# Redesigning a helical minibinder against a Clostridium DUF4352 domain

## The site and the starting design

The most distinctive residue of the site was a phenylalanine near the C-terminal end of the target chain. It sat in a loop, with a methionine just before it and an asparagine on either side of that pair. A second patch, rich in aromatic residues, lay near the middle of the chain, beside an aspartate. The target was a DUF4352 domain-containing protein from Clostridium, and the binder was a 94-residue helical minibinder. Interfaces and outcomes alike were computed, not measured: binding effects were predicted by scoring modelled complexes.

Target sequence: MDNKINEKTEEDKGPLSIGETAYINDENGVKSMAITIDNVKLTDERNQFSEKEAEKVVVIEYTYENIADEENLYVFDSNFKVYDASGNVLETYPAGAEKYPQAISKGKKCTANMSFALNNESNNLELEFYDNMFNGKASEVFNISAE

Starting binder sequence: EEIKKALAKFVDTALLKEFALFALELLYKEDGYGITAEEVDDLIEEAEKKDDLEDAYEYIEDVAEEYAPGNSGYYKEKLAYMYKQFIKAVKKDQ

Modelled complex:
Amino acid sequence: MDNKINEKTEEDKGPLSIGETAYINDENGVKSMAITIDNVKLTDERNQFSEKEAEKVVVIEYTYENIADEENLYVFDSNFKVYDASGNVLETYPAGAEKYPQAISKGKKCTANMSFALNNESNNLELEFYDNMFNGKASEVFNISAE
Amino acid sequence: EEIKKALAKFVDTALLKEFALFALELLYKEDGYGITAEEVDDLIEEAEKKDDLEDAYEYIEDVAEEYAPGNSGYYKEKLAYMYKQFIKAVKKDQ
């Protein structure tokens, strides 16, 4: 029985921070895409037509790259789950995104933003990324903080 | 002219419900203007009545276009991508 030479040690680099890039491998271990959280900011903008409660609104900007996927790649807000410092999941907030995600072919990048309602005095967030939004386990985790 | 056929064998009530619920919740969360929680529940109930997943998907897509006409292209692409990922995940569990 063995070994585990490549099973190794938990190479989980732990949660990533703003500006650090997560690389996601395909089934063959080849890097297929990358995702980076570029910045996380609070905004005073409110959607007066929304009935969602938002003590604070957080705008998260992210960049994804299609490294090796022969199919077009999209990364939507639904590919993420965002949690406040108490472990509660945040709801999206319709704050008028200025950058929408778009399909990108191999070798291309896209930058988009998404907004969430934050009802916690702490600005610390845990963000889970799912390369398939229906998977039961996150592909990568980010610890981030709104400014 | 198209007869609702062919896909009836693929209808799985639990899968259809999960997809409809997820897609309609996203519609509710994405557009705070035009749809209420009660309307989401009604849409799920109506989608569950469809004969197969494709018909339910088309129904949900039509509703999304009516409620968010200014974003219909974006929303249609998002729904199509969600459907593709859902099917891929379901097949992996086989």
């Amino acid at each position: 029985m063995d070994n585990k030479i490549n099973e190794k040690t938990e190479e989980d680099k732990g949660p990533l921070s703003i500006g650090e890039t997560a690389y996601i491998n395909d089934e063959n271990g080849v890097k297929s895409m990358a995702i980076t959280i570029d910045n996380v900011k609070l905004t005073d903008e409110r959607n007066q037509f929304s009935e969602k409660e938002a003590e604070k609104v957080v705008v998260i900007e992210y960049t994804y790259e299609n490294i090796a996927d022969e199919e077009n790649l999209y990364v939507f807000d639904s590919n993420f789950k965002v949690y406040d410092a108490s472990g509660n999941v945040l709801e999206t907030y319709p704050a008028g995104a200025e950058k929408y995600p778009q399909a990108i072919s191999k070798g291309k990048k896209c930058t988009a933003n998404m907004s969430f309602a934050l009802n916690n005095e702490s600005n610390n967030l845990e963000l889970e990324f799912y390369d398939n939004m229906f998977n039961g386990k996150a592909s990568e985790v980010f610890n981030i903080s709104a400014e | 002219e198209e007869i609702k056929k062919a896909l009836a064998k693929f209808v799985d009530t639990a899968l259809l419900k999960e997809f409809a619920l997820f897609a309609l919740e996203l519609l509710y969360k994405e557009d705070g203007y035009g749809i209420t929680a009660e309307e989401v529940d009604d849409l799920i109930e109506e989608a569950e009545k469809k004969d197969d997943l494709e018909d339910a998907y088309e129904y949900i897509e039509d509703v999304a276009e009516e409620y968010a006409p200014g974003n219909s292209g974006y929303y249609k692409e998002k729904l199509a991508y969600m459907y593709k990922q859902f099917i891929k995940a379901v097949k992996k569990d086989q």

The phenylalanine is target Phe134, and the second patch includes target Tyr74, Phe76 and Asp77. In the starting model, binder helices 1 and 4 covered both. Phe22, Met82, Gln85 and Phe86 of the binder lay against the 132–134 loop, with Gln85 also hydrogen bonding there. Binder Tyr74, Glu77, Lys78 and Tyr81 covered the aromatic patch, and Lys78 formed a salt bridge with target Asp77. Each step below was compared with the baseline, the best design so far.

## Step 1: Y81W/F86Q

The first step replaced two helix 4 residues, Tyr81 with tryptophan and Phe86 with glutamine. Predicted binding was reduced, and the baseline stayed. Tyr81 had packed on target Tyr74, Phe76 and Met133 and hydrogen bonded to the backbone of Tyr74, while Phe86 had packed on Phe134. The mutant could not be placed reliably, so its contacts are unknown. Polar glutamine probably suited Phe134 less well than phenylalanine, but the two mutations were not separated.

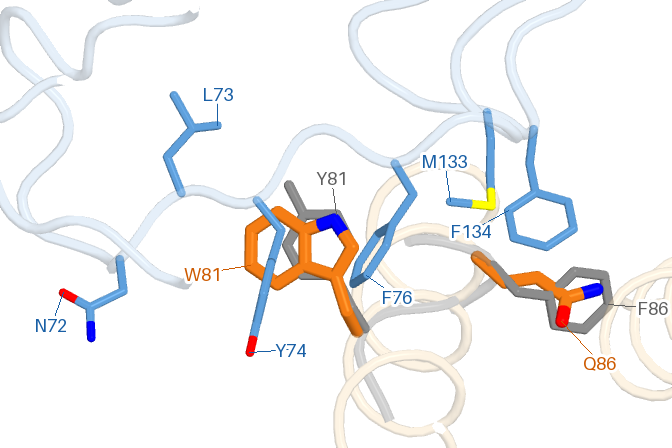
Close-up of Y81W/F86Q, with old side chains in gray, new ones in orange and target residues, including Tyr74, Phe76 and Phe134, in blue. Dashes in these pictures mark polar contacts in a single prediction; the discussion ignores those that don't recur across predictions.

## Step 2: K29I/E77R

Here Lys29, at the end of helix 1, became isoleucine, and Glu77 on helix 4 became arginine. Predicted affinity was essentially unchanged, so the baseline was kept. The backbone hydrogen bond from residue 29 to target Lys52 disappeared, leaving only slight contact with Lys52, Thr92 and Pro94. Arg77 kept both the packing and the hydrogen bond that Glu77 had made with target Tyr74, which may be why little changed.

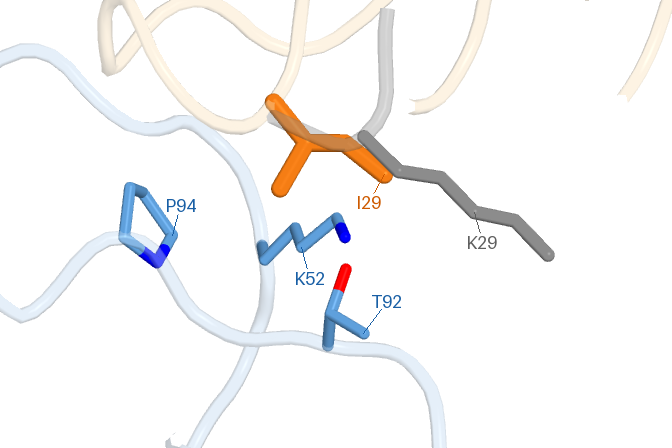
Close-up of K29I beside target Lys52, Thr92 and Pro94.

## Step 3: K78F/A89E

Two more helix 4 positions changed together: Lys78 to phenylalanine and Ala89 to glutamate. Predicted binding was greatly reduced, and the baseline was retained. Lys78 had packed on target Phe76 and paired with Asp77; Ala89 had only grazed Asn132 and Phe134. The mutant's interface was not modelled with confidence. Loss of the positive charge facing Asp77 was a likely contributor, though A89E could also have been responsible.

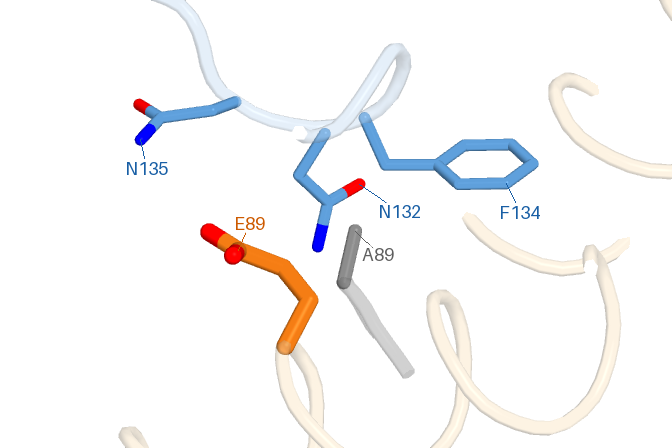
Close-up of A89E near target Asn132, Phe134 and Asn135.

## Step 4: K29N/F86M

This step introduced asparagine at position 29 and methionine at position 86. Predicted binding was unchanged within the resolution of the comparison, and the baseline stood. Asn29 made only glancing contact with target Lys52 and Pro94, whereas Met86 still packed on Phe134, as a nonpolar side chain plausibly would. Elsewhere, Lys78 lost its salt bridge but packed on target Tyr74, and Tyr81 lost its hydrogen bond.

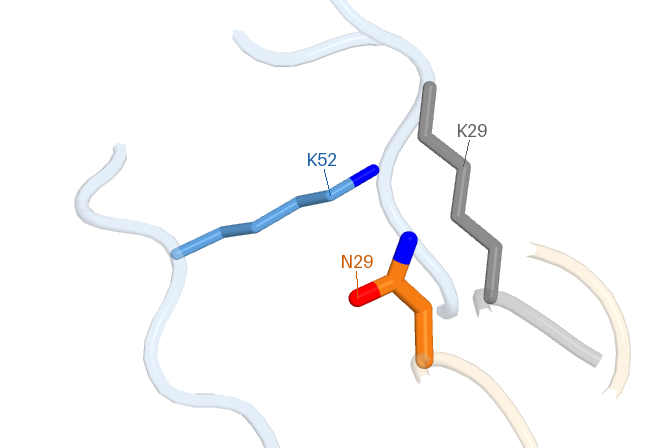
Close-up of K29N near target Lys52, with the old binder laid onto the new pose.

## Step 5: L26T

Leu26, on helix 1, was replaced by threonine. The predicted affinity stayed about the same, and the mutation was not carried forward. Leucine had only brushed target Ser78, and threonine made no lasting contact, so there was probably little to lose at this position. The Lys29 backbone hydrogen bond and the Lys78 salt bridge were also absent from the new model, while Lys78 gained packing on target Tyr74.

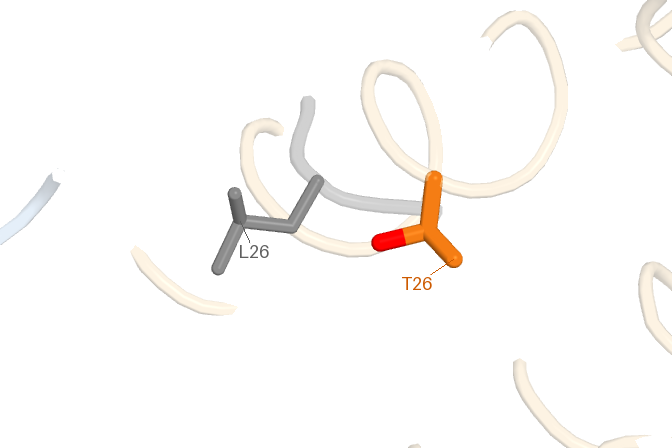
Close-up of L26T, with the old binder laid onto the new pose and no target residue close enough to be drawn.

## Step 6: F22V

Phe22, also on helix 1, was shortened to valine. Predicted binding was again unchanged, and the baseline kept its phenylalanine. Phe22 had packed on target Ser78, Met133 and Phe134; the smaller valine touched only Ser78 and Phe134, and lightly. Other contacts shifted, including new packing of binder Met82 on Phe134, which may have offset the loss.

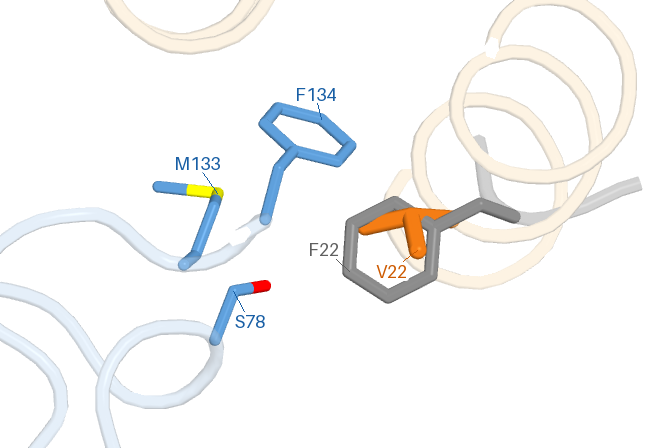
Close-up of F22V beside target Ser78, Met133 and Phe134.

## Step 7: E77Y/Q85V

Glu77 was changed to tyrosine and Gln85 to valine, both on helix 4. Predicted affinity was far lower, and neither mutation was kept. Gln85 had been the most richly bonded residue of the interface: its side chain hydrogen bonded to the backbone of target Asp131 and Met133, and its own backbone to Asn132. No trustworthy placement emerged for the mutant. Valine's side chain cannot hydrogen bond, a plausible cause, but E77Y was not tested apart from it.

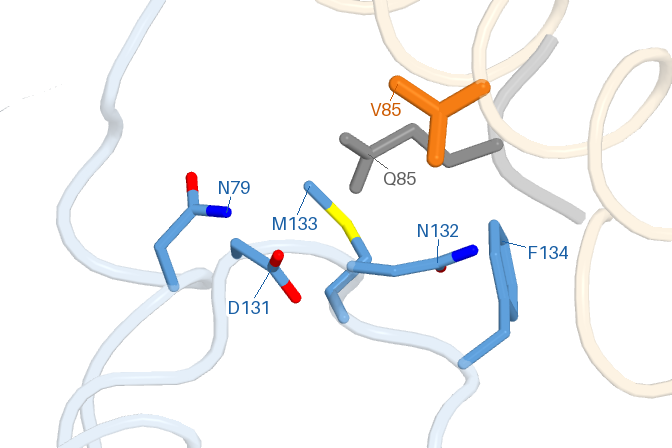
Close-up of Q85V beside target Asn79, Asp131, Asn132, Met133 and Phe134.

## Step 8: D31E/Y74R

Loop residue Asp31 became glutamate, and binder Tyr74, on helix 4, became arginine. Predicted binding was improved, and this double mutant became the new baseline. The contacts did not clearly explain why. Residue 31 touched nothing before or after, and Arg74 packed only on target Tyr100, where tyrosine had also reached Phe76 and Pro101. Arginine's positive charge may have suited a site containing several acidic residues, although no salt bridge was modelled.

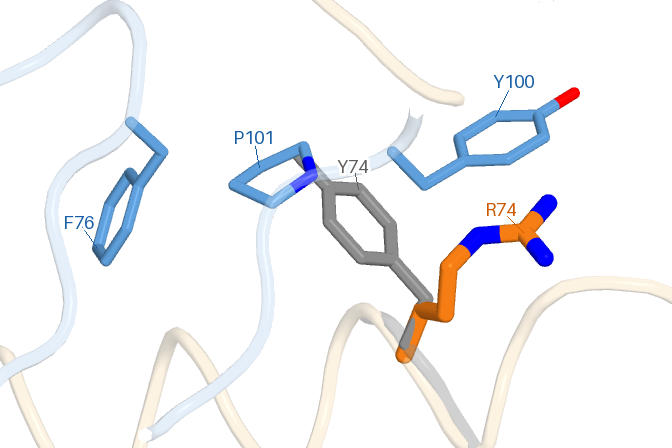
Close-up of Y74R beside target Phe76, Tyr100 and Pro101.

## Step 9: K29R

Position 29 was revisited with arginine alone. Predicted affinity was unchanged, and the baseline kept lysine. Lys29 now packed on target Thr92; Arg29 did the same and added a salt bridge with Asp77 and a hydrogen bond to Ser78. Why these extra contacts brought no predicted gain is not evident from the model.

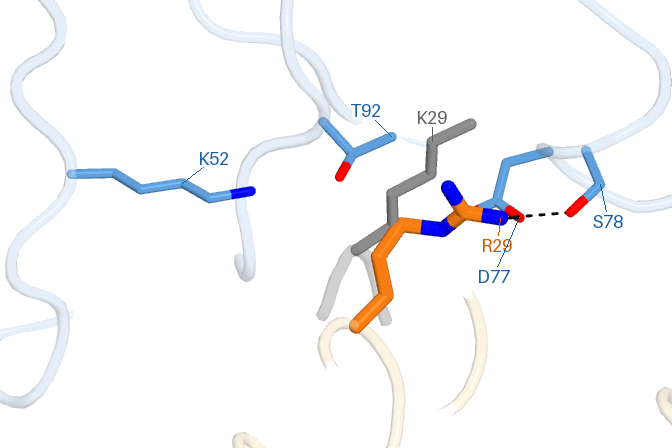
Close-up of K29R near target Lys52, Asp77, Ser78 and Thr92.

## Step 10: Y33M/R74L

Tyr33, in a loop, was changed to methionine, and the newly installed Arg74 to leucine. Predicted binding was reduced, so Arg74 stayed. Residue 33 touched no target residue in either model. Leu74 lost the packing on target Tyr100 and only grazed target Tyr74. The loss of arginine's charge and reach is a reasonable explanation, with the caveat that Y33M came along.

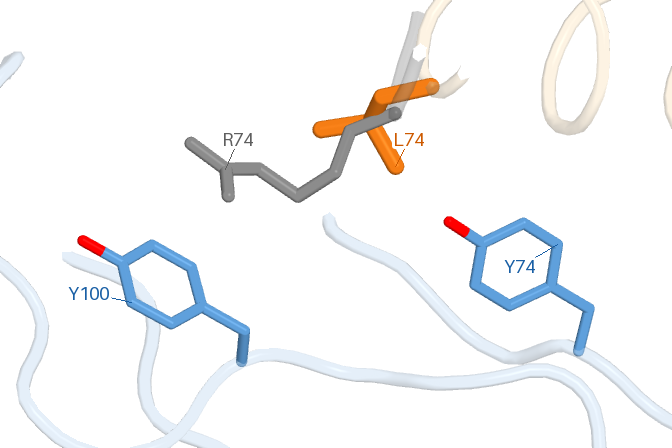
Close-up of R74L near target Tyr74 and Tyr100.

## Step 11: K78W/Y81M

Lys78 became tryptophan and Tyr81 became methionine. Predicted affinity was much lower, and the baseline was unaltered. Trp78 packed on and hydrogen bonded to target Tyr74 but lost contact with Phe76; Met81 kept Tyr74 while losing Leu73 and Phe76. As with K78F, a positive charge had been removed near Asp77, which may have mattered, but the loss of Tyr81 is an equally open explanation.

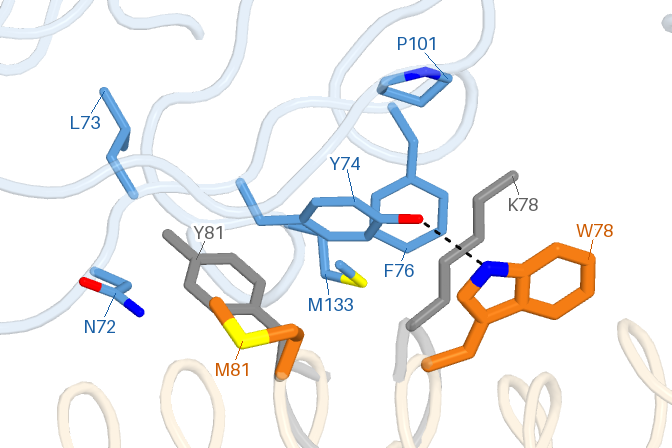
Close-up of K78W/Y81M around target Leu73, Tyr74, Phe76 and Met133.

## Step 12: A89Y

Ala89, near the end of helix 4, was replaced by tyrosine. Predicted binding was improved, and A89Y entered the baseline. Alanine had only skimmed target Asn132 and Phe134, whereas Tyr89 packed on Phe134. Because this mutation was made alone, the gain can be assigned to it; an added aromatic surface against Phe134 is the likely reason.

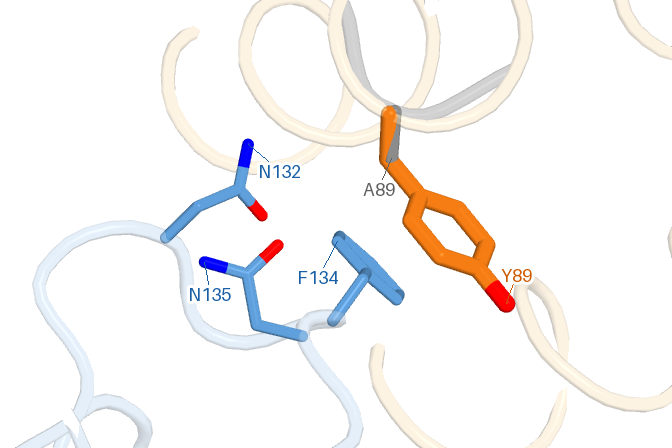
Close-up of A89Y beside target Asn132, Phe134 and Asn135.

## Step 13: E48A/E77L

Glu48, on helix 2, became alanine, and Glu77 became leucine. Predicted affinity was higher, and both mutations were carried forward. Residue 48 had no target contact in either model. Glu77 had barely met target Tyr74, while Leu77 packed on it, as might be expected of a nonpolar side chain beside an aromatic one. The Lys78 salt bridge with Asp77 also returned, though E48A's share in the gain remains unknown.

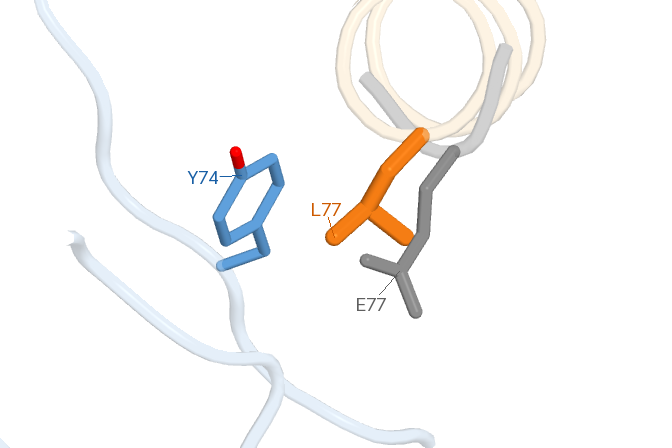
Close-up of E77L beside target Tyr74.

## Step 14: K29E/E30N

Lys29 was changed to glutamate and its neighbor Glu30 to asparagine. Predicted binding was sharply reduced, and the baseline held. Glu30 had sat unfavorably close to target Asp77, yet removing that like charge did not rescue the pair. Neither new residue made steady contact, and the Lys78 salt bridge was lost. A new negative charge at position 29, near an acidic site, was perhaps the problem.

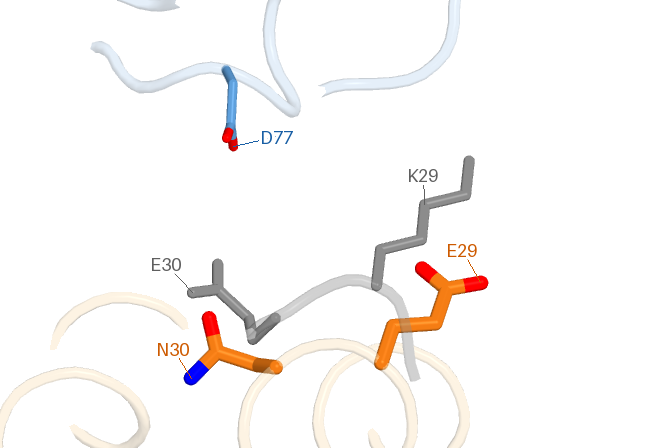
Close-up of K29E/E30N near target Asp77.

## Step 15: E25N

Glu25, on helix 1, was replaced by asparagine. Predicted affinity was unchanged, and the mutation was not adopted. Neither side chain touched the target, which is consistent with the result.

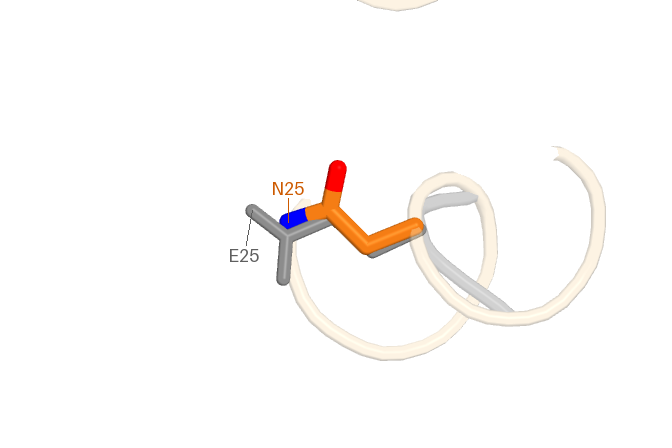
Close-up of E25N, with no target residue close enough to be drawn.

## The resulting design

The best design was therefore the baseline set at step 13, carrying D31E, E48A, Y74R, E77L and A89Y. Its predicted binding was far better than that of the starting design, and its interface was modelled with confidence.

Final binder sequence: EEIKKALAKFVDTALLKEFALFALELLYKEEGYGITAEEVDDLIEEAAKKDDLEDAYEYIEDVAEEYAPGNSGRYKLKLAYMYKQFIKYVKKDQ

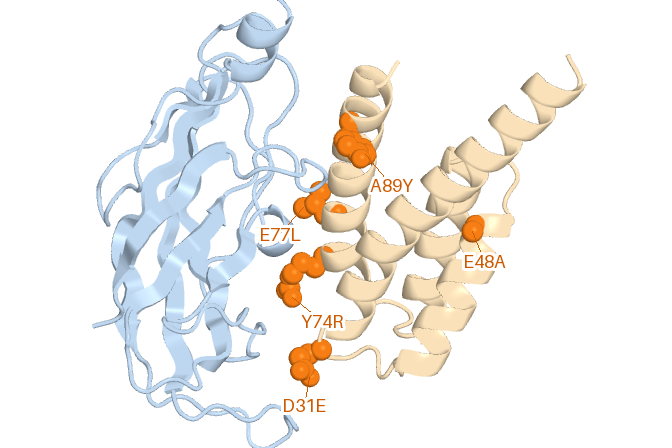
The whole final complex, with the target in pale blue, the binder in pale orange and the side chains that differ from the start as orange spheres.

## What this target favors in a binder

The predictions favored a binder whose helix 4 carried most of the interface. Around target Phe134 they favored nonpolar and aromatic side chains. Tyrosine at position 89 was the clearest case, since it was tested alone. Position 86 accepted phenylalanine or methionine, while glutamine appeared only in a weaker pair. Phe22 contributed packing but tolerated valine. Gln85 is best kept for its hydrogen bonds to the 132–133 loop, although its loss was tested only alongside E77Y.

Against the aromatic patch, the predictions favored leucine at 77, tyrosine at 81 and lysine at 78, near target Asp77. Both aromatic replacements of Lys78 belonged to strongly weakened pairs, so its charge seems worth keeping. Arginine at 74 was preferred over leucine and tyrosine, again only in paired tests.

Position 29 tolerated lysine, arginine, asparagine and isoleucine, but glutamate there is best avoided, as it is at 89; each appeared in a greatly weakened pair. Positions 25 and 26 offered little leverage. Overall, the predictions favored nonpolar contact with Phe134 and Tyr74, positive charge near the acidic residues, and no added negative charge at the interface.